# Mutations in a minibinder against a bacterial 4Fe-4S dicluster domain-containing protein

Target sequence: MAAFKERPTDLQNHDYPKITIFSDWCKRCGICVAFCPKKVLAMDQDRKVYVQSRENCIACHMCELRCPDFAINVEEGRTISATGEKGA

Starting binder, 80 residues: SRLYRFLAFLREQGLPEEAQARVVGKRARRLARELKRSGEGARRELDAFVDRLVDRMPKKPSPEVRARMRELMYAVYDQQ

Structure prediction before any mutation:
């Protein structure tokens, strides 16, 4: 259980985008936080970026496109990576 | 694919995460497509992209590695 008060069922929902931050490349500039239209990202007291509201992500990819250090990735939810289920 | 070869090479050079390689790949493909539409200055813009990537990598690539990165990125552009 993360300190973000997320429930396990919310974390297991494959419809929500998955957001990954690569600390080795991240310079803690805060650009991704500032440009997220749904305030999905936040910074802690050490300026480390974390995901605070994954369920609000609309997969706009703005954080990916604006990160000067290539340090954040957004994977679409089930509607983009369907594994042969619904066929439509 | 040529994009896959580019990203595989970057993984060998110190790009440690597959998801991180996807970020680089998304931006490389977008740039190559946009430059095909515009036409002019493609080499300059491709070189600038590689230079920005080199500047961000945790381990500084050698001149030979940088040249290979440019060659592979040109190949991505050519395939668009």
């Amino acid at each position: 259980m993360a300190a973000f008060k997320e429930r396990p069922t919310d974390l297991q929902n494959h419809d929500y985008p998955k957001i990954t931050i690569f600390s080795d490349w991240c310079k803690r500039c805060g650009i991704c936080v500032a440009f997220c239209p749904k305030k999905v990202l936040a910074m802690d007291q050490d300026r480390k970026v974390y995901v605070q509201s994954r369920e609000n992500c609309i997969a706009c990819h703005m954080c990916e496109l604006r990160c000067p250090d290539f340090a954040i990735n957004v994977e679409e939810g089930r509607t983009i990576s369907a594994t042969g289920e619904k066929g439509a | 694919s040529r994009l896959y070869r580019f990203l595989a090479f970057l993984r060998e050079q110190g790009l440690p995460e597959e998801a991180q390689a996807r970020v680089v790949g998304k931006r490389a493909r977008r740039l190559a497509r946009e430059l095909k539409r515009s036409g002019e200055g493609a080499r300059r813009e491709l070189d600038a992209f590689v230079d920005r990537l080199v500047d961000r990598m945790p381990k500084k690539p050698s001149p030979e590695v940088r040249a290979r990165m440019r060659e592979l990125m040109y190949a991505v552009y050519d395939q668009q």

All structures and binding effects described here are computed predictions, not laboratory observations.

## The helical face of the binder

In the Gln20→Ile, Arg22→Tyr, Arg56→Tyr variant, the interaction with the target is predicted to weaken. In the parent sequence, here the starting binder, Gln20 rests against target Phe22 and Trp25, while Arg22 and Arg56 form salt bridges with target Glu75 and Asp69, respectively. Neutral tyrosines cannot replace these charge pairs, but without a reliable pose the cause remains uncertain.

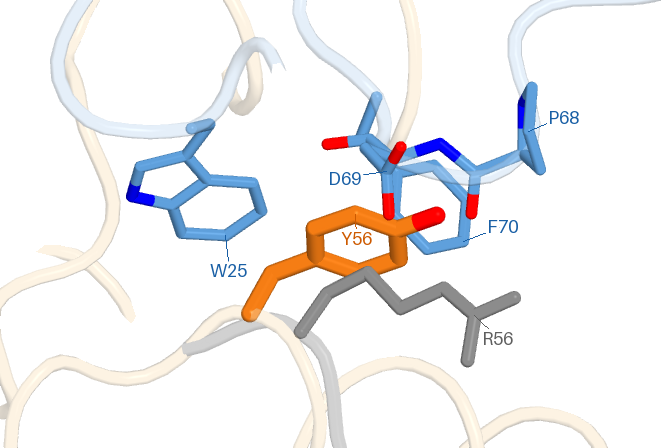
Arg56→Tyr laid onto the parent pose near target Trp25, Asp69 and Phe70, with the old side chain gray, the new one orange and target residues blue. Throughout, dashed lines are the polar contacts of just the one model drawn; only those that persist from model to model count as bonds in the text.

Variant Ala19→Glu, Leu31→Phe, Glu71→Ser shows a predicted loss in affinity and cannot be placed with confidence. Of the original residues, only Ala19 in helix 2 steadily touches the target, at Phe22. A charged glutamate may suit that aromatic neighbor poorly, although the other mutations could also contribute.

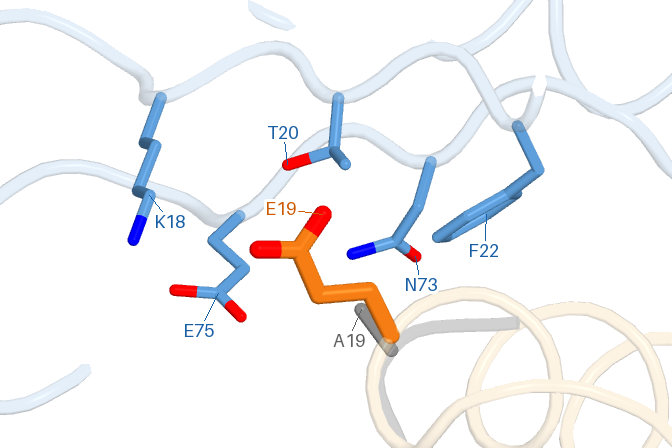
Ala19→Glu laid onto the parent pose near target Phe22, Asn73 and Glu75.

The Glu71→Asp variant is expected to leave the binder about as able to bind as before. This helix 4 position keeps its charge and makes no lasting target contact with either side chain. The parent sequence is retained.

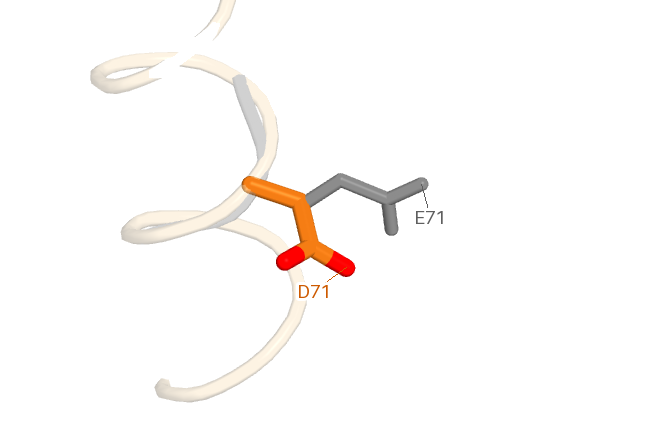
Glu71→Asp, with the old binder laid onto the new pose and no target residue close enough to draw.

## The region around target Glu64 and Asn73

In the Lys26→Arg variant, the modelled interaction is essentially preserved. Lys26 in helix 2 packs against target Glu64, forms a salt bridge with it, and hydrogen-bonds to target Asn73 and the Val74 backbone. Arginine keeps the salt bridge and the Asn73 bond but loses the other contacts, while binder Val23 gains packing against Glu64. Either long, positive side chain appears to serve, and lysine stays.

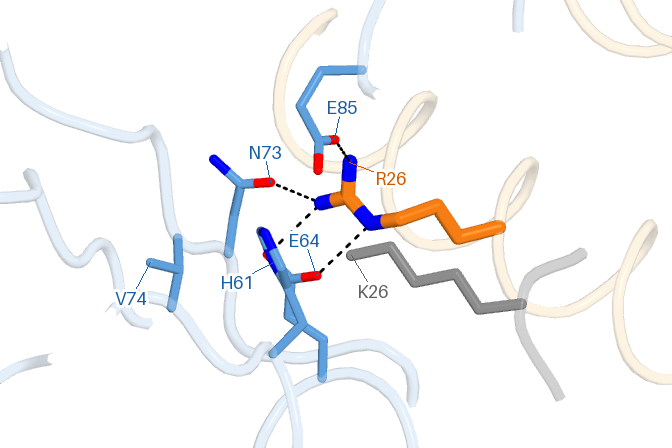
Lys26→Arg beside target Glu64, Asn73 and Val74.

Variant Gln20→Asn, Val23→Ile, Arg30→Glu gives a predicted drop in affinity, with no dependable pose. The mutations shorten the side chain facing target Phe22 and Trp25, enlarge the one against Phe70 and Asn73, and reverse the charge beside Leu65. Any of these could disturb the fit of helix 2.

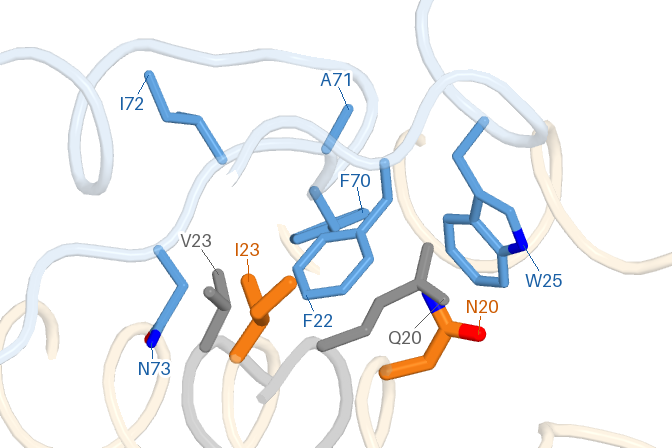
Val23→Ile and Gln20→Asn near target Phe22, Trp25, Phe70 and Asn73.

The Lys26→Asn variant is predicted to leave the binder less able to bind, and its placement is uncertain. Asparagine is short and neutral, so it cannot form the salt bridge to target Glu64 and may not reach Asn73 or Val74. Given the tolerance for arginine, length and positive charge probably both matter here.

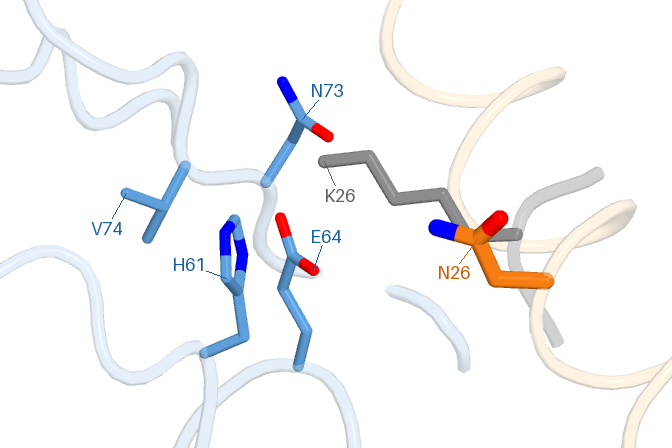
Lys26→Asn near target Glu64, Asn73 and Val74.

## The loops and helices around target Trp25

In the Pro16→Val variant, the computed interaction is strengthened. Pro16, in the loop before helix 2, only grazes target Trp25, whereas valine packs against it. A branched hydrophobic side chain plausibly covers the indole ring better, even though binder Leu15 loses its packing with Trp25 and binder Val24 with target Phe70. This design becomes the parent sequence.

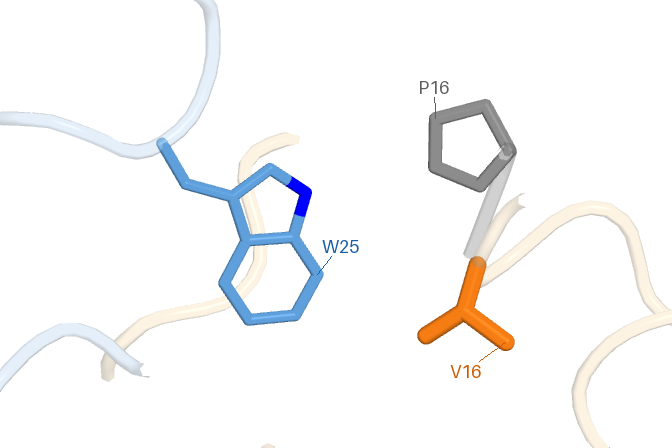
Pro16→Val beside target Trp25.

Variant Leu15→His, Ala19→Asn, Arg52→Lys shows a predicted loss in affinity. Position 15 still brushes target Trp25, position 19 still meets Phe22, and position 52 in helix 3 still lies against Phe70. These unchanged contacts do not explain the result.

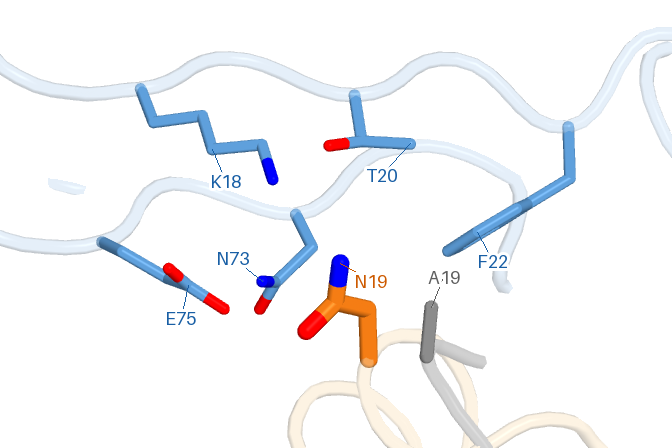
Ala19→Asn near target Phe22, Asn73 and Glu75.

The Arg22→Gln, Arg52→Tyr, Arg56→Gly variant is expected to leave the binder far less able to bind. Gln22 trades the salt bridge with target Glu75 for a hydrogen bond to Asn73, and Tyr52 only skims target Pro68 and Phe70. Gly56 gives up arginine's packing on target Trp25, Asp69 and Phe70, its Asp69 salt bridge and its bond to the Pro68 backbone. New packing between binder Arg27 and target Glu64 apparently cannot offset these losses.

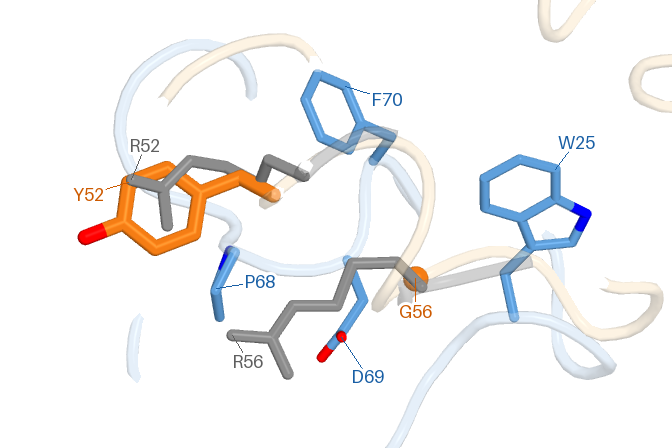
Arg56→Gly and Arg52→Tyr near target Trp25, Pro68, Asp69 and Phe70.

In the Lys26→Phe, Met57→Gln, Pro58→Glu variant, the interaction is predicted to weaken. Phe26 lies against target Glu64 and Leu65 but makes none of lysine's polar contacts. In the loop after helix 3, Gln57 scarcely reaches target Trp25, and Glu58 loses proline's contacts with target Asp24 and Trp25. Binder Arg56 also stops packing against target Phe70. Both polar and hydrophobic losses may contribute.

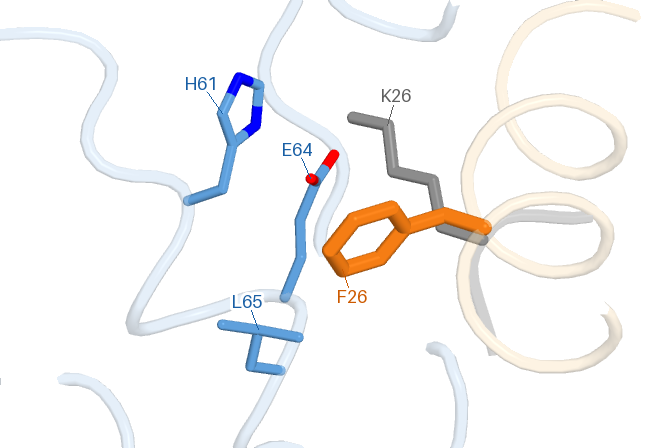
Lys26→Phe near target His61, Glu64 and Leu65, with the old binder laid onto the new pose.

## The region from target Phe22 to Phe70

Variant Leu15→Gly, Ala19→Gly, Gln20→Ser shows a large predicted loss in affinity, and no pose is convincing. All three side chains shrink beside target Phe22 and Trp25. In the current parent sequence, Gln20 packs against both rings and hydrogen-bonds to Trp25 and the target Phe70 backbone, which serine is probably too short to do. Glycine may also destabilize helix 2.

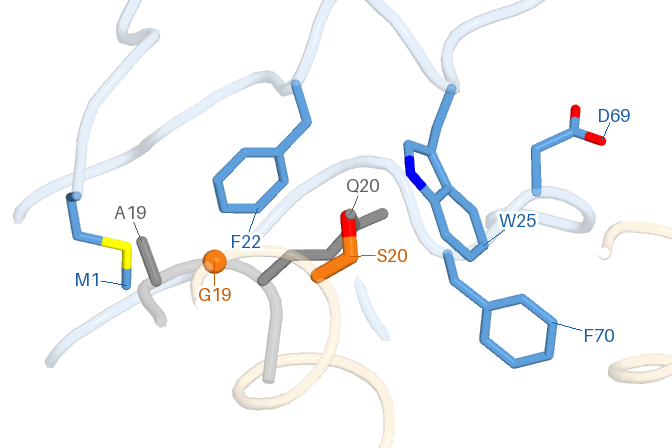
Gln20→Ser and Ala19→Gly near target Phe22, Trp25 and Phe70.

The Gln20→Phe variant is predicted to leave the binder much less able to bind, again without a trustworthy pose. Phenylalanine might seem suited to target Phe22 and Trp25, but it is bulkier and lacks glutamine's hydrogen-bonding amide. This single mutation suggests that the site needs a particular size and polarity.

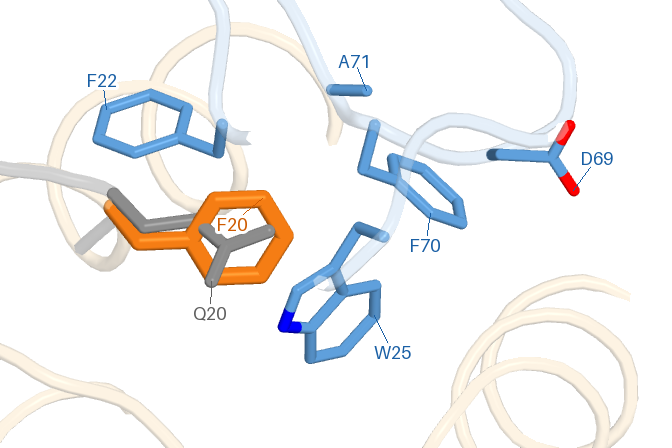
Gln20→Phe among target Phe22, Trp25 and Phe70.

In the Arg27→Tyr, Arg52→Glu, Arg56→Ile variant, the modelled interaction is greatly weakened and the pose unresolved. All three arginines pack against target Phe70 in the parent sequence. Arg27 in helix 2 also bonds to the backbone of target Glu64 and Cys67, and Arg56 pairs with target Asp69. Removing three positive charges and adding a negative one probably disfavors this acidic neighborhood.

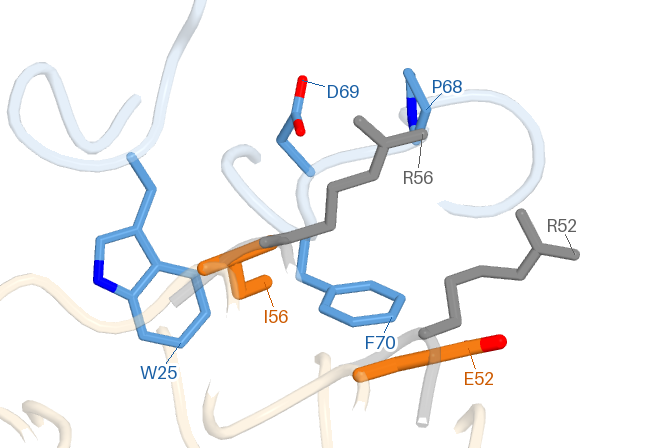
Arg56→Ile and Arg52→Glu near target Trp25, Asp69 and Phe70.

Variant Arg27→Lys, Met57→Phe, Lys59→Pro shows a predicted gain in affinity. Lys27 hydrogen-bonds to the backbone of target Leu65 as well as Glu64 and Cys67, keeping its packing with Phe70 but not with Leu65. Its ammonium group plausibly suits these clustered carbonyls. Phe57 replaces methionine with an aromatic ring against target Trp25, and Pro59 makes no steady contact.

Elsewhere, binder Val23 gains packing with target Phe70 and the binder Arg56 backbone bonds to Trp25, while binder Leu53 and Pro58 lose their Trp25 packing. The three mutations cannot be credited separately, and all enter the parent sequence.

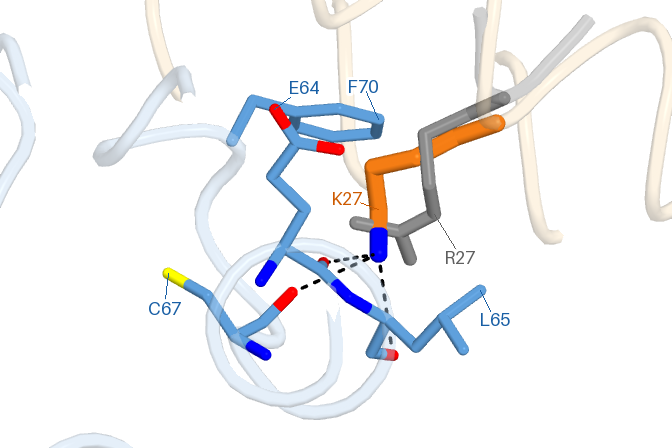
Arg27→Lys beside target Glu64, Leu65, Cys67 and Phe70.

The Gln20→Ser, Arg56→Ile, Phe57→Ile variant is expected to leave the binder far less able to bind, with no well-defined pose. All three original residues touch target Trp25. Isoleucine at 56 avoids arginine's close approach to the like-charged target Lys27, but forfeits the salt bridge with target Asp69. The smaller residues at 20 and 57 may also cover the tryptophan poorly.

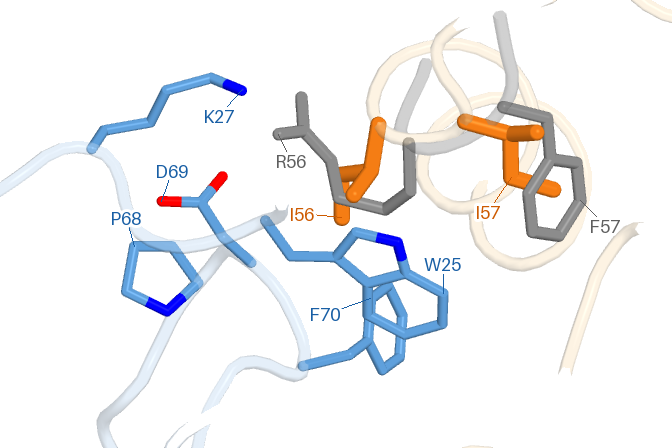
Arg56→Ile and Phe57→Ile near target Trp25, Lys27, Asp69 and Phe70.

## Helix 3 and the surrounding surface

In the Arg52→Leu variant, the computed interaction is weakened. Both side chains pack against target Phe70, so the contacts offer no explanation. Arginine may contribute a longer-range attraction to acidic target residues, although this is only an inference.

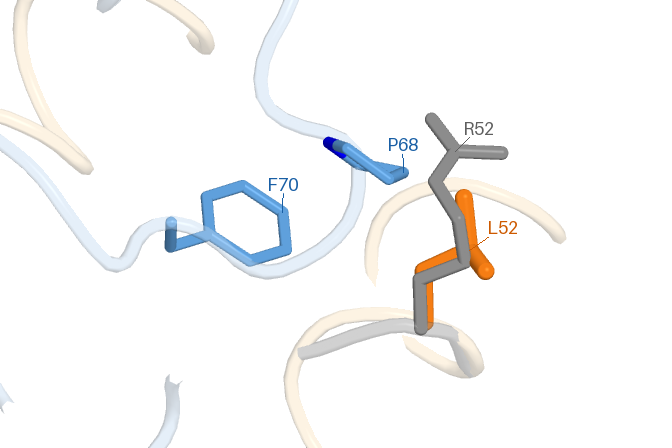
Arg52→Leu beside target Pro68 and Phe70.

Variant Gln20→Arg, Arg52→Phe, Leu53→Ala shows a steep predicted loss in affinity and cannot be positioned reliably. It puts a longer, charged residue between target Phe22 and Trp25, removes the charge at 52, and trims the leucine against target Phe70. Crowding at one site and a gap at another could both contribute.

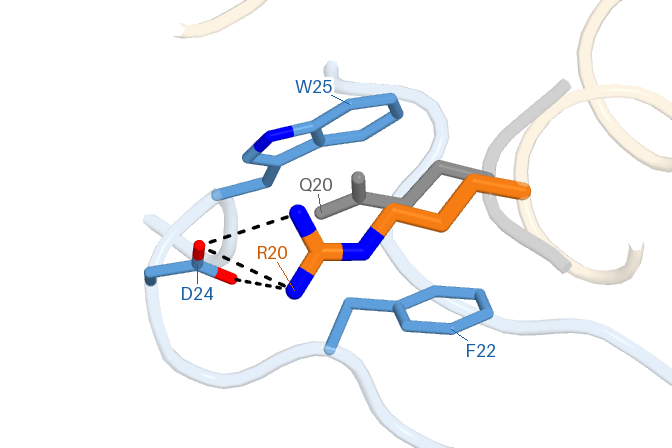
Gln20→Arg near target Phe22, Asp24 and Trp25.

The Lys26→Arg, Phe49→Tyr, Phe57→Gln variant is predicted to leave the binder much less able to bind. Arg26 keeps lysine's polar contacts and packs against target His61 instead of Glu64, while Tyr49 still meets target Phe70. Gln57 makes only glancing contact with target Trp25. Binder Leu53 regains Trp25 packing, but Val16 loses it, and binder Val23 and Arg56 lose their packing with Phe70. Because Arg26 alone is tolerated in an earlier parent sequence, suspicion falls on the other two mutations.

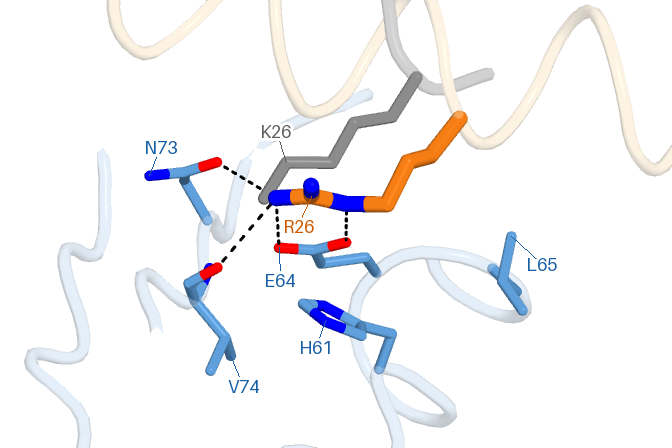
Lys26→Arg beside target His61, Glu64, Asn73 and Val74.

In the Ala8→Asp, Ser38→Glu, Pro58→Lys variant, the interaction is predicted to strengthen. Position 8 lies in helix 1 and the others in loops, and none contacts the target steadily before or after mutation. Direct contacts therefore do not account for the gain. All three mutations are kept.

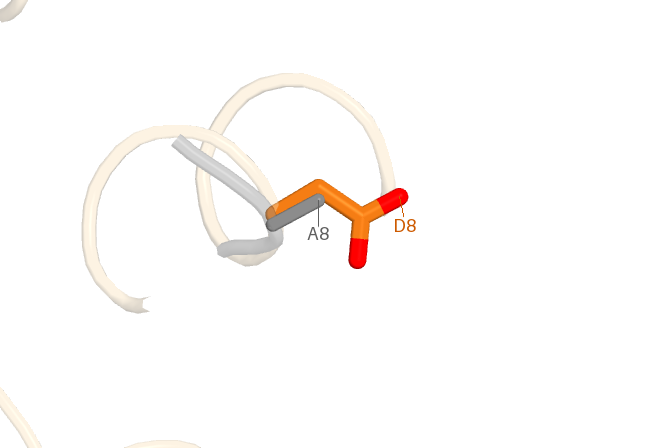
Ala8→Asp, with no target residue close enough to draw.

## What the target favors

This last design is the best overall, with a confidently modelled interface and predicted binding far better than that of the starting binder. It carries Ala8→Asp, Pro16→Val, Arg27→Lys, Ser38→Glu, Met57→Phe, Pro58→Lys and Lys59→Pro.

Final binder: SRLYRFLDFLREQGLVEEAQARVVGKKARRLARELKREGEGARRELDAFVDRLVDRFKPKPSPEVRARMRELMYAVYDQQ

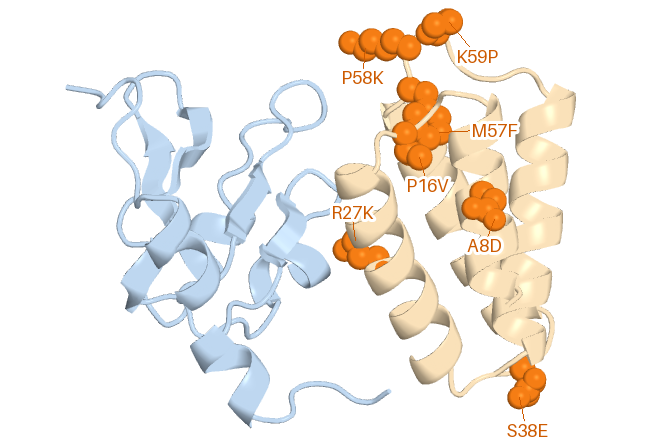
The final complex, with the target pale blue, the binder pale orange and side chains that differ from the start as orange spheres.

The predictions favor hydrophobic cover for the target's aromatic residues. Binder Val16, Val24 and Phe57 meet Trp25, Ala19 meets Phe22, and Val23, Val24, Phe49 and Leu53 surround Phe70. Of these, only Val16 is supported by a single mutation. Position 20 favors glutamine, as every design replacing it fares worse.

Around these rings, the predictions favor long, positive side chains. Binder Lys26, for which arginine can substitute, pairs with target Glu64, Arg22 with Glu75, and Arg56 with Asp69. Binder Lys27 bonds to the backbone of target Glu64, Leu65 and Cys67, while arginine is preferred over leucine at 52, beside target Phe70.

The changes to avoid, according to the predictions, are a bulky ring at 20, a short neutral residue at 26 and leucine at 52. Designs that remove Arg56 or put glutamine at 57 also fare consistently worse, although those mutations occur only in combination with others.